# Reshaping a nanobody against the chemotaxis protein CheW

The nanobody in this study covered a surface of the chemotaxis protein CheW, from Opitutae, built mostly of β-strands, with a short helix and a loop alongside. Isoleucines and valines gave the site a nonpolar character, while arginines, a lysine and acidic residues supplied charge.

Target sequence: MSSQISQSGDTDSSPSIAGKFLTFLLGSESYGIEVPSIREIIRMQQITPVPKMPEHVRGVINLRGKVIPVIDLRIKLDLPSAEATDKTCVIVLDIKSESNESALLGIVVDAVEEVLNIESDQIEPSPTHLWRKLR

Starting nanobody sequence: QVQLVETGGGLVQPGGSLRLSCAASGFPFVALWAGWARQVPGKGLEWVSYIKIDGTTYYQDSVKGRFTISRDNAKSTVYLQMNSLKPEDTAVYYCATSNYYDDDDPEADSWGQGTQVTVSS

Here is the predicted structure of the unmutated complex.
């Protein structure tokens, strides 16, 4: 029974560095984002295209007066394209810089799944740190 | 559009208990914070308790230790267990949710129709 091994907590903080994640789907693959990084989750809405942006940047949305860039993770991760469904969501992330300034970024995902405690051995290494592929 | 259906209100004597339930549909409940506000006669709405998607909770001071909020994501339901009820708890209780995760006092995006809780002898 390995799922609760690190729940006792005080002695094993390094391998269980992950914490609480919201999981989501891109196609058949599951990914996770740390809950504290998430500002808002909304249904897919009309995205205003912006010229001269990289292919994975779908455009911008307006959330309560803020203009937020939106990326398509399928394109960025070189996954097959898909049409939006009634399960398609935009996850709005609060991204902190080294100067502790924040910026908002929207990520289109196929569906949100659940909030889980995730241990470090359940995630693949990621150079981006914004999202993690789940094993 | 999130739809919210409350149950569990009613008439109870002081010192008694009630459990409110609110079933949500129309949006992935796992992605919603959820909570309860109440309309006390002669006052506006006030937050009673809410629970964020990570399980973090808030309680107003007058209910701490007596009320417990919980969520069951598999059933898309938020609960409010109300113990040691007082006449001052008499109000219409509204379920509320939001997909916006403000650290301060959040504004709800969706509201239920309300359920009456009456505490009297």
């Amino acid at each position: 029974m390995s799922s609760q091994i690190s729940q006792s907590g005080d002695t094993d903080s390094s391998p269980s560095i992950a914490g609480k994640f919201l999981t989501f789907l891109l196609g058949s693959e599951s990914y996770g984002i740390e809950v504290p990084s998430i500002r808002e989750i909304i249904r897919m809405q009309q995205i205003t295209p912006v010229p001269k942006m990289p292919e994975h940047v779908r455009g911008v949305i307006n959330l309560r007066g803020k203009v937020i860039p939106v990326i398509d993770l399928r394109i960025k991760l070189d996954l097959p394209s898909a049409e939006a469904t009634d399960k398609t969501c935009v996850i709005v992330l609060d991204i902190k810089s080294e100067s502790n300034e924040s910026a908002l970024l929207g990520i289109v995902v196929d569906a949100v799944e659940e909030v889980l405690n995730i241990e470090s051995d359940q995630i693949e290494p990621s150079p981006t740190h914004l999202w993690r592929k789940l094993r | 559009q999130v739809q919210l259906v409350e149950t569990g209100g009613g008439l109870v004597q002081p010192g008694g208990s009630l459990r409110l339930s609110c079933a949500a549909s129309g949006f992935p409940f796992v992605a919603l914070w959820a909570g309860w506000a109440r309309q006390v006669p002669g006052k506006g709405l006030e937050w009673v308790s809410y629970i964020k998607i990570d399980g973090t909770t808030y309680y107003q001071d007058s209910v701490k230790g007596r009320f417990t909020i919980s969520r069951d994501n598999a059933k898309s339901t938020v609960y409010l267990q109300m113990n040691s009820l007082k006449p001052e708890d008499t109000a219409v209780y509204y379920c509320a949710t939001s997909n916006y995760y403000d650290d301060d006092d959040p504004e709800a995006d969706s509201w239920g129709q309300g359920t009456q809780v009456t505490v009297s002898s």

Residues were numbered sequentially along each chain, not by an antibody scheme. Structures and outcomes alike were computed: a modelled interface, rather than an experiment, settled every verdict.

All three binding loops of the starting nanobody met CheW. CDR1 lay against target residues Ile41 to Arg43, Val112, Glu114 and Val115. CDR2 reached the target's Lys20, Val35 and Val115, and CDR3 paired its backbone with the target's Arg39 and Ile41. Each mutant was made from, and compared with, the best design so far, called the baseline. Substitutions were always in the nanobody.

## 1. Position 53 in CDR2

With phenylalanine in place of Ile53, predicted affinity decreased sharply, and the baseline stood. The isoleucine had rested against the target's Val35 and Val115, a good chemical match for a branched aliphatic side chain. The mutant could not be placed reliably on CheW, so its contacts were unknown. Phenylalanine is also nonpolar, which suggested that the trouble lay in the size or shape of its ring.

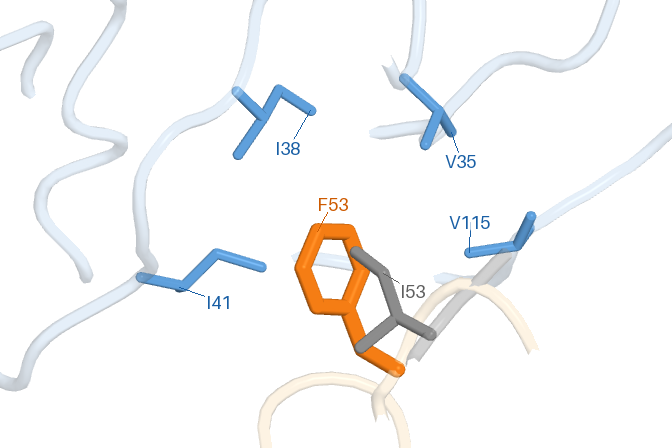
Phenylalanine (orange) in place of Ile53 (gray), with target residues Val35, Ile38, Ile41 and Val115 in blue. In every panel, a dashed line is a polar contact in that particular model; the description keeps to bonds found in a majority of the models.

## 2. Positions 30 and 54 in CDR1 and CDR2

Asparagine in place of Val30, together with leucine in place of Asp54, sent computed binding far down, and neither was kept. Val30 had touched the target's Glu114 and Val115, while Asp54 had touched target Val35 and hydrogen-bonded through its backbone to target Lys20. No dependable binding mode emerged for the mutant. One position had become more polar and the other more hydrophobic, and either change could have been responsible.

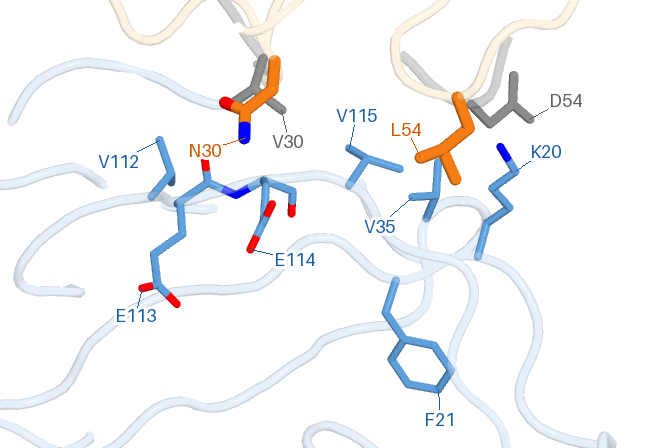
Asparagine in place of Val30 and leucine in place of Asp54, overlaid on the earlier design's pose, with target Lys20, Val35, Glu114 and Val115.

## 3. Positions 101 and 102 in CDR3

Leucine in place of Tyr101 and arginine in place of Asp102 increased predicted affinity, and this mutant became the baseline. Leu101 preserved the backbone hydrogen bond with target Arg39 and the contact with target Ile41, though it dropped the tyrosine's packing against target Ile38 and Arg39. Arg102 now lay against those residues and hydrogen-bonded to the backbone of target Pro36, whereas the aspartate had made no lasting contact.

Elsewhere, the binder's Pro28 gained contact with target Cys89, its Val30 traded target Val115 for Val112, and its Asn99 stopped packing against target Ile41. Arginine's reach may have outweighed the cost of its positive charge beside Arg39, but neither substitution could be credited alone.

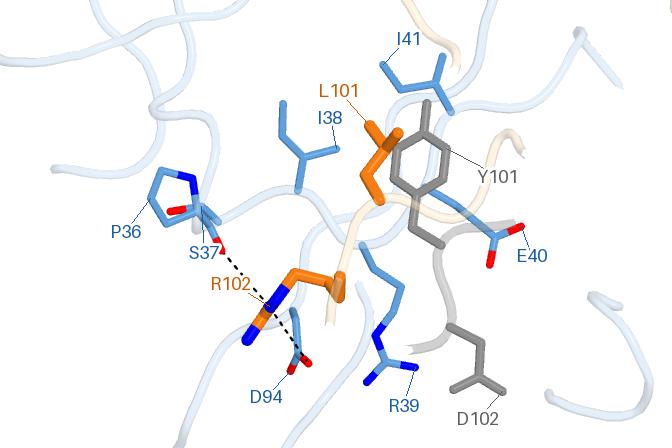
Leucine in place of Tyr101 and arginine in place of Asp102, with target Pro36 to Ile41 and Asp94.

## 4. Position 54 in CDR2

Serine in place of Asp54 left computed binding essentially unchanged, so the aspartate stayed. The serine no longer leaned on target Lys20, but the backbone hydrogen bond to that lysine survived. The binder's Pro28 also lost contact with target Cys89. A bond made by the main chain needs no particular side chain, which may explain why the negative charge was dispensable.

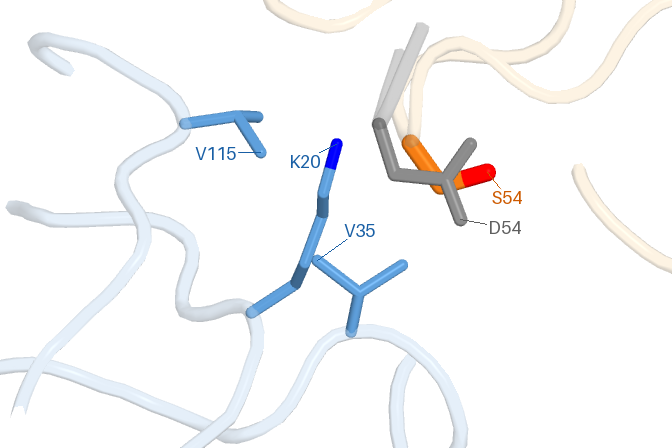
Serine in place of Asp54, with target Lys20, Val35 and Val115.

## 5. Position 100 in CDR3

With arginine in place of Tyr100, computed binding went up, and the substitution was carried forward. The tyrosine had lain against target Arg39 and Glu40. The arginine instead settled against target Arg64, bringing like charges together, while the binder's Pro28 lost contact with target Cys89. Arginines can stack their flat guanidinium groups, and nearby Glu40 might have eased the repulsion, but the contacts did not clearly explain the gain.

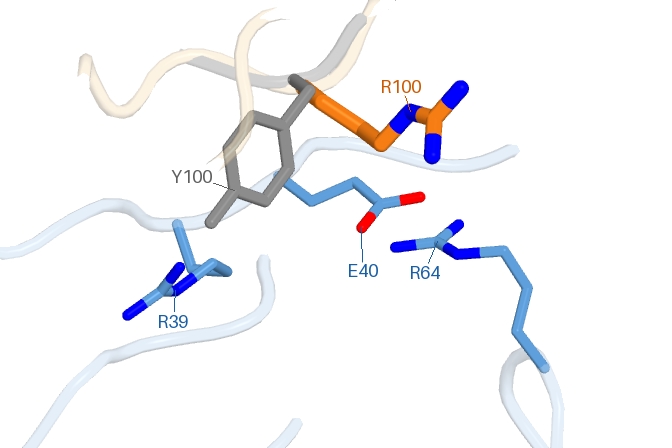
Arginine in place of Tyr100, with target Arg39, Glu40 and Arg64.

## 6. Position 101 in CDR3

Glycine in place of Leu101 decreased predicted affinity and was set aside. In this baseline, the leucine touched target Ile38 and Ile41 and paired its backbone with target Arg39. Glycine only grazed Arg39. The binder's Arg102 gained a hydrogen bond to the backbone of target Ile38 but stopped resting on Arg39, and its Ile53 lost target Val115. Removing the side chain probably cost nonpolar contact and made the loop too flexible to hold its backbone pairing.

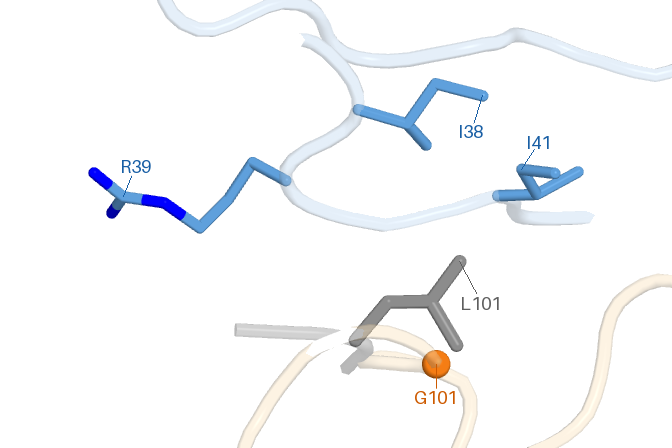
Glycine in place of Leu101, with target Ile38, Arg39 and Ile41.

## 7. Positions 28 and 53 in CDR1 and CDR2

This mutant carried leucine in place of Pro28 and tyrosine in place of Ile53. Computed binding went down steeply, and the baseline was retained. Pro28 had contacted target Val112, and Ile53 target Val35 and Val115, but the mutant's position on CheW was too uncertain to interpret. The result echoed the earlier aromatic substitution at 53, although losing the proline's rigidity could also have contributed.

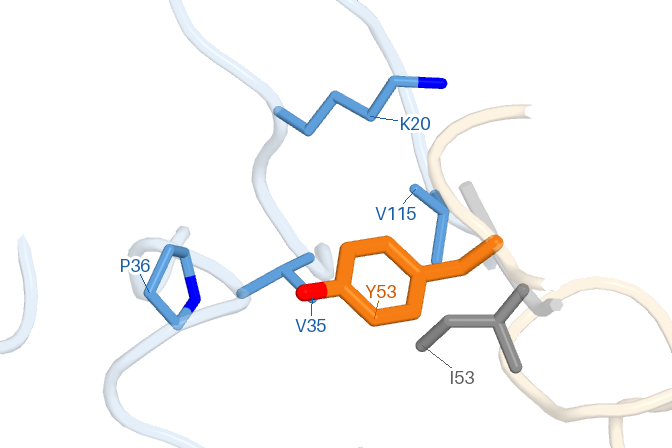
Tyrosine in place of Ile53, with target Lys20, Val35, Pro36 and Val115.

## 8. Positions 100 and 102 in CDR3

With aspartate in place of Arg100 and serine in place of Arg102, predicted affinity decreased, so both arginines remained. Asp100 formed a salt bridge with target Arg64 but also sat near the negative charge of target Glu40. In the baseline, Arg102 had bonded to the backbone of target Pro36, lain along Ile38 and Arg39, and formed a salt bridge with target Asp94. Ser102 offered only backbone pairing with Arg39. The new charge pair apparently could not offset the other changes.

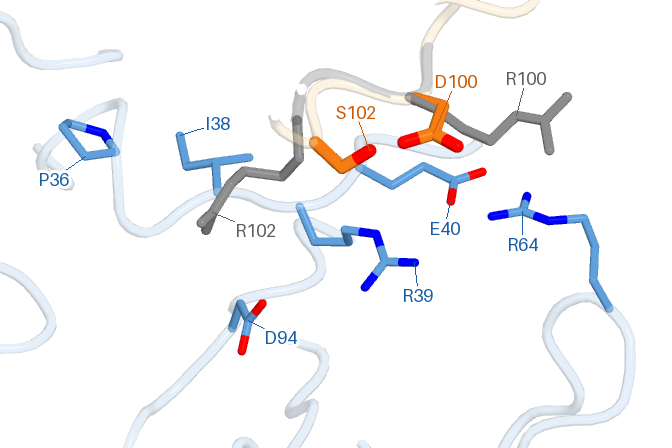
Aspartate in place of Arg100 and serine in place of Arg102, with target Pro36, Arg39, Glu40, Arg64 and Asp94.

## 9. Positions 100 and 102 in CDR3

Glutamate in place of Arg100 and methionine in place of Arg102 brought computed binding down, and the pair was discarded. Glu100 stayed against target Arg64 and formed a salt bridge with it. Met102 touched target Ile38, Arg39 and Asp94 but lacked arginine's hydrogen bond and salt bridge. The binder's Asn99 gained contact with target Glu40 while losing its backbone pairing with target Ile41. The lost polar bonds may have mattered, although the effects of the substitutions could not be separated.

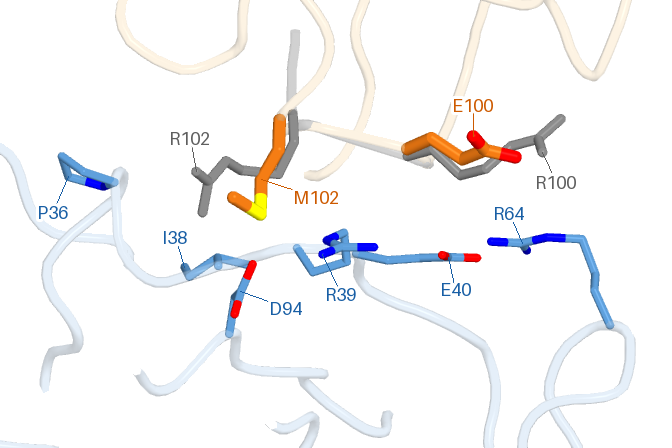
Glutamate in place of Arg100 and methionine in place of Arg102, with target Ile38, Arg39, Glu40, Arg64 and Asp94.

## 10. Position 99 in CDR3

When glutamate stood in place of Asn99, predicted affinity decreased, and the asparagine was kept. Asn99 had used both its main chain and its side chain to hydrogen-bond with the backbone of target Ile41. Glutamate lost these bonds and brought a negative charge close to target Glu40. A short, neutral amide seemed better suited to this strand than a longer acid.

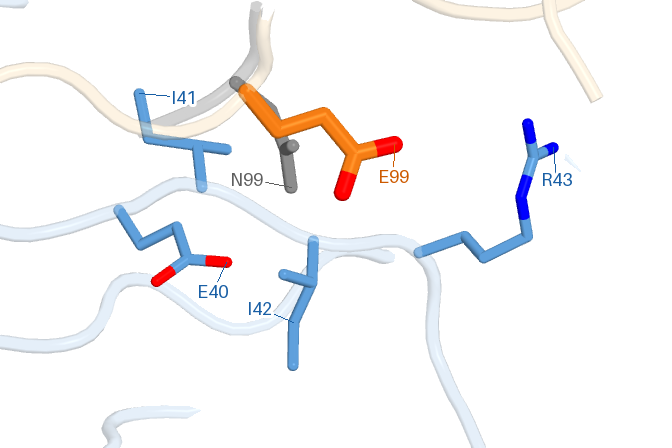
Glutamate in place of Asn99, with target Glu40, Ile41, Ile42 and Arg43.

## 11. Positions 27 and 101 in CDR1 and CDR3

Valine in place of Phe27, combined with tyrosine in place of Leu101, produced a large decrease in predicted affinity, and neither was adopted. Phe27 had spanned target Ile41, Ile42 and Arg43, while Leu101 had touched target Ile38 and Ile41 and bonded to the Arg39 backbone. The mutant yielded no trustworthy complex. Because the starting design had accommodated Tyr101, suspicion fell on the small valine, though tyrosine might have fitted the altered CDR3 less well.

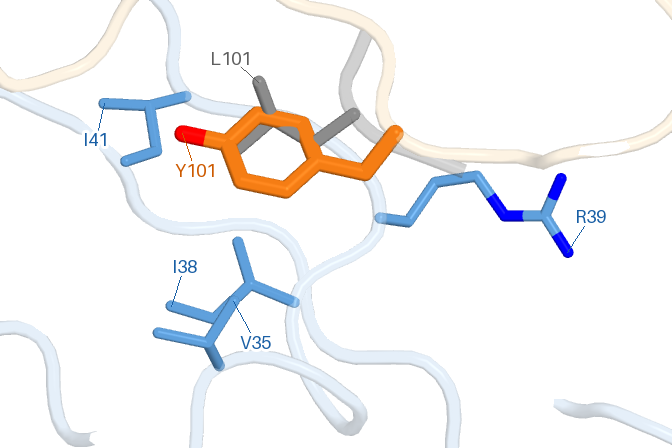
Tyrosine in place of Leu101, overlaid on the earlier design's pose, with target Val35, Ile38, Arg39 and Ile41.

## 12. Position 27 in CDR1

With methionine in place of Phe27, computed binding went down, leaving the baseline as it was. Methionine reached the same target residues, Ile41, Ile42 and Arg43, and the binder's Pro28 regained target Cys89, so the contacts alone did not account for the loss. A rigid, flat ring may have covered this strand better than a flexible chain could.

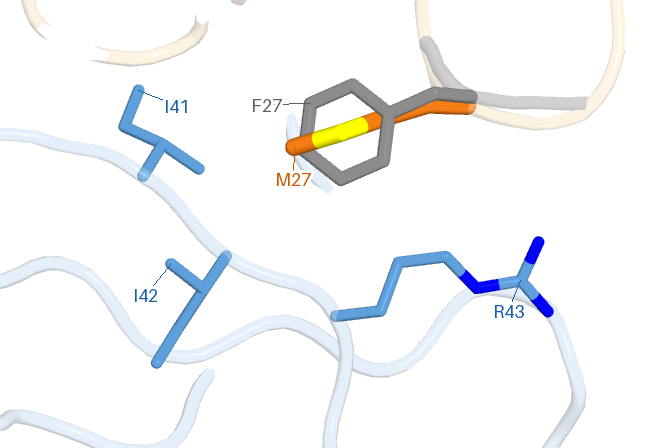
Methionine in place of Phe27, with target Ile41, Ile42 and Arg43.

## 13. Position 53 in CDR2

Leucine in place of Ile53 decreased predicted affinity and was not retained. Leucine still met target Val115 but no longer reached target Val35, and the binder's Leu101 lost contact with target Ile38. Leucine and isoleucine have the same size and differ in where they branch. Together with the aromatic mutants, this suggested that shape mattered here as well as hydrophobicity.

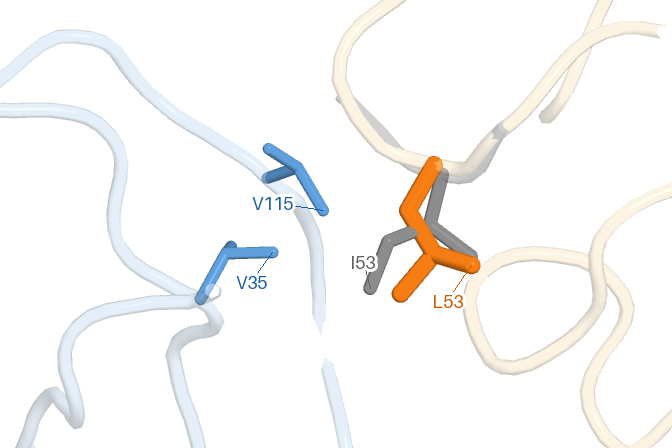
Leucine in place of Ile53, with target Val35 and Val115.

## 14. Positions 100 and 102 in CDR3

The next mutant had glutamine in place of Arg100 and threonine in place of Arg102. Its computed binding went down, and the baseline held. Gln100 rested against target Arg64 without the like-charge encounter. Thr102 touched only target Arg39, giving up Pro36, Ile38 and Asp94, and the binder's Leu101 also lost Ile38. Every mutant that removed both arginines had thus fared worse, plausibly through lost polar bonds at 102, though position 100 had changed each time too.

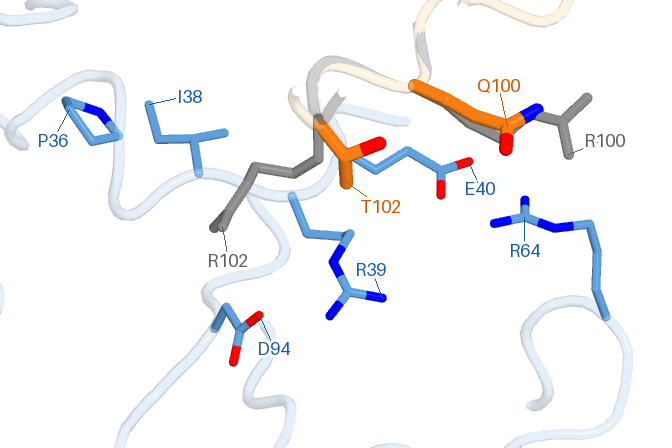
Glutamine in place of Arg100 and threonine in place of Arg102, with target Pro36, Ile38, Arg39, Arg64 and Asp94.

## 15. Positions 106 and 109 in CDR3

Phenylalanine in place of Pro106 and glutamate in place of Asp109 increased predicted affinity, and both entered the baseline. Neither position made persistent contact with CheW before or after, although the binder's Asn99 regained its packing against target Ile41. Direct contacts therefore offered little explanation. The pair may have altered the conformation of CDR3, with the share of each substitution unknown.

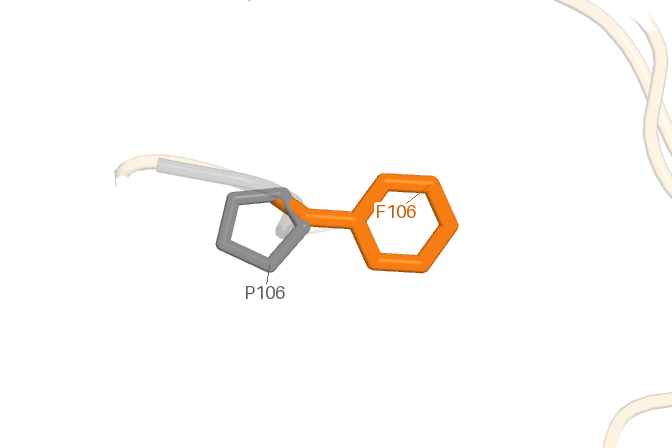
Phenylalanine in place of Pro106, with no target residue near enough to be drawn.

## 16. Position 31 in CDR1

With tyrosine in place of Ala31, computed binding went far down, and the alanine stayed. Alanine had touched only target Ile41, whereas tyrosine also reached target Cys89 and Val112. However, the nanobody shifted on CheW: its Phe27 lost Ile41, and its Pro28 and Val30 lost Val112. The large ring appeared to win its contacts by displacing its neighbours.

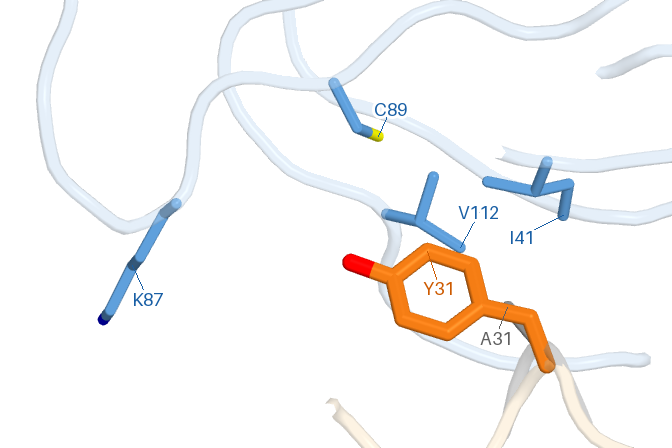
Tyrosine in place of Ala31, with target Ile41, Lys87, Cys89 and Val112.

## 17. Position 31 in CDR1

Leucine in place of Ala31 greatly decreased predicted affinity and was rejected. Alanine's methyl group had sat against target Ile41, but with leucine no convincing arrangement of the complex was found. Since both an aromatic and an aliphatic replacement had fared badly, limited room was the likeliest explanation.

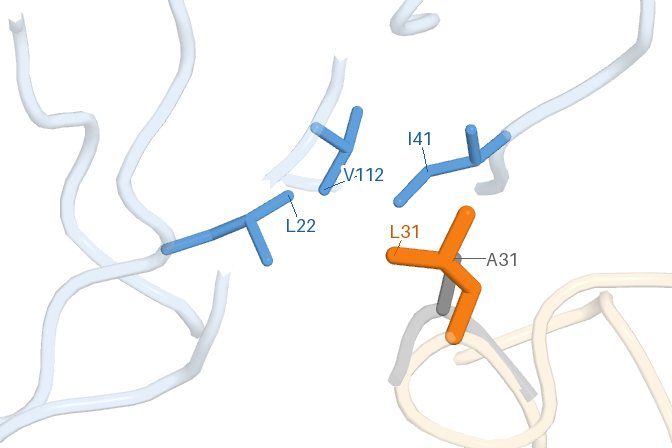
Leucine in place of Ala31, with target Leu22, Ile41 and Val112.

## The final design and what CheW favored

The best design overall was mutant 15, which differed from the start by Arg100, Leu101, Arg102, Phe106 and Glu109, all in CDR3. Its predicted affinity was far higher than that of the starting nanobody, and its interface was modelled with confidence.

Final nanobody sequence: QVQLVETGGGLVQPGGSLRLSCAASGFPFVALWAGWARQVPGKGLEWVSYIKIDGTTYYQDSVKGRFTISRDNAKSTVYLQMNSLKPEDTAVYYCATSNRLRDDDFEAESWGQGTQVTVSS

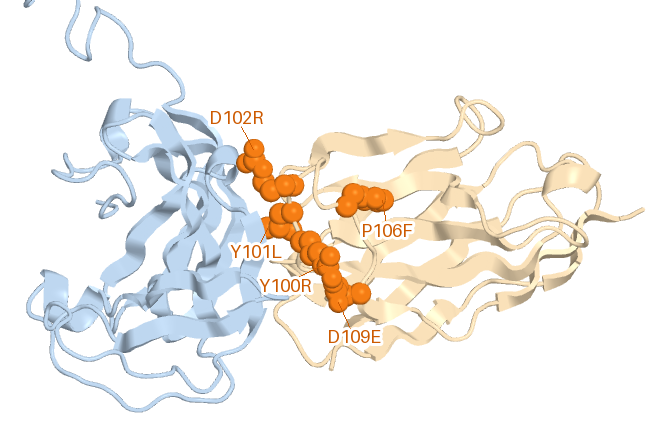
The whole final complex, with CheW in pale blue, the nanobody in pale orange and the side chains that differ from the start as orange spheres.

In CDR1 and CDR2, the predictions favored closely fitted nonpolar side chains: a phenylalanine ring at 27 across target Ile41 to Arg43, a small alanine at 31 against target Ile41, and isoleucine at 53 against target Val35 and Val115. Position 54, which bonded to target Lys20 through its backbone, accepted either aspartate or serine.

In CDR3, they favored backbone pairing with target Arg39 and Ile41, supported by a neutral asparagine at 99 and a nonpolar side chain such as leucine at 101. Arginine was preferred at 100, beside target Glu40 and Arg64. It also appeared useful at 102, where it reached the backbone of target Pro36, though that position was never changed alone. In the final model, the binder's Asp104 and Asp105 formed salt bridges with target Arg39 and Arg64, respectively, perhaps balancing the crowded positive charge.

The predictions argued against bulk at 31, aromatic rings or altered branching at 53, losing the ring at 27, glutamate at 99, glycine at 101, and replacing both CDR3 arginines, even for a new salt bridge. Above all, they favored a binder that kept its snug nonpolar fit and its backbone hydrogen bonds along the CheW strand.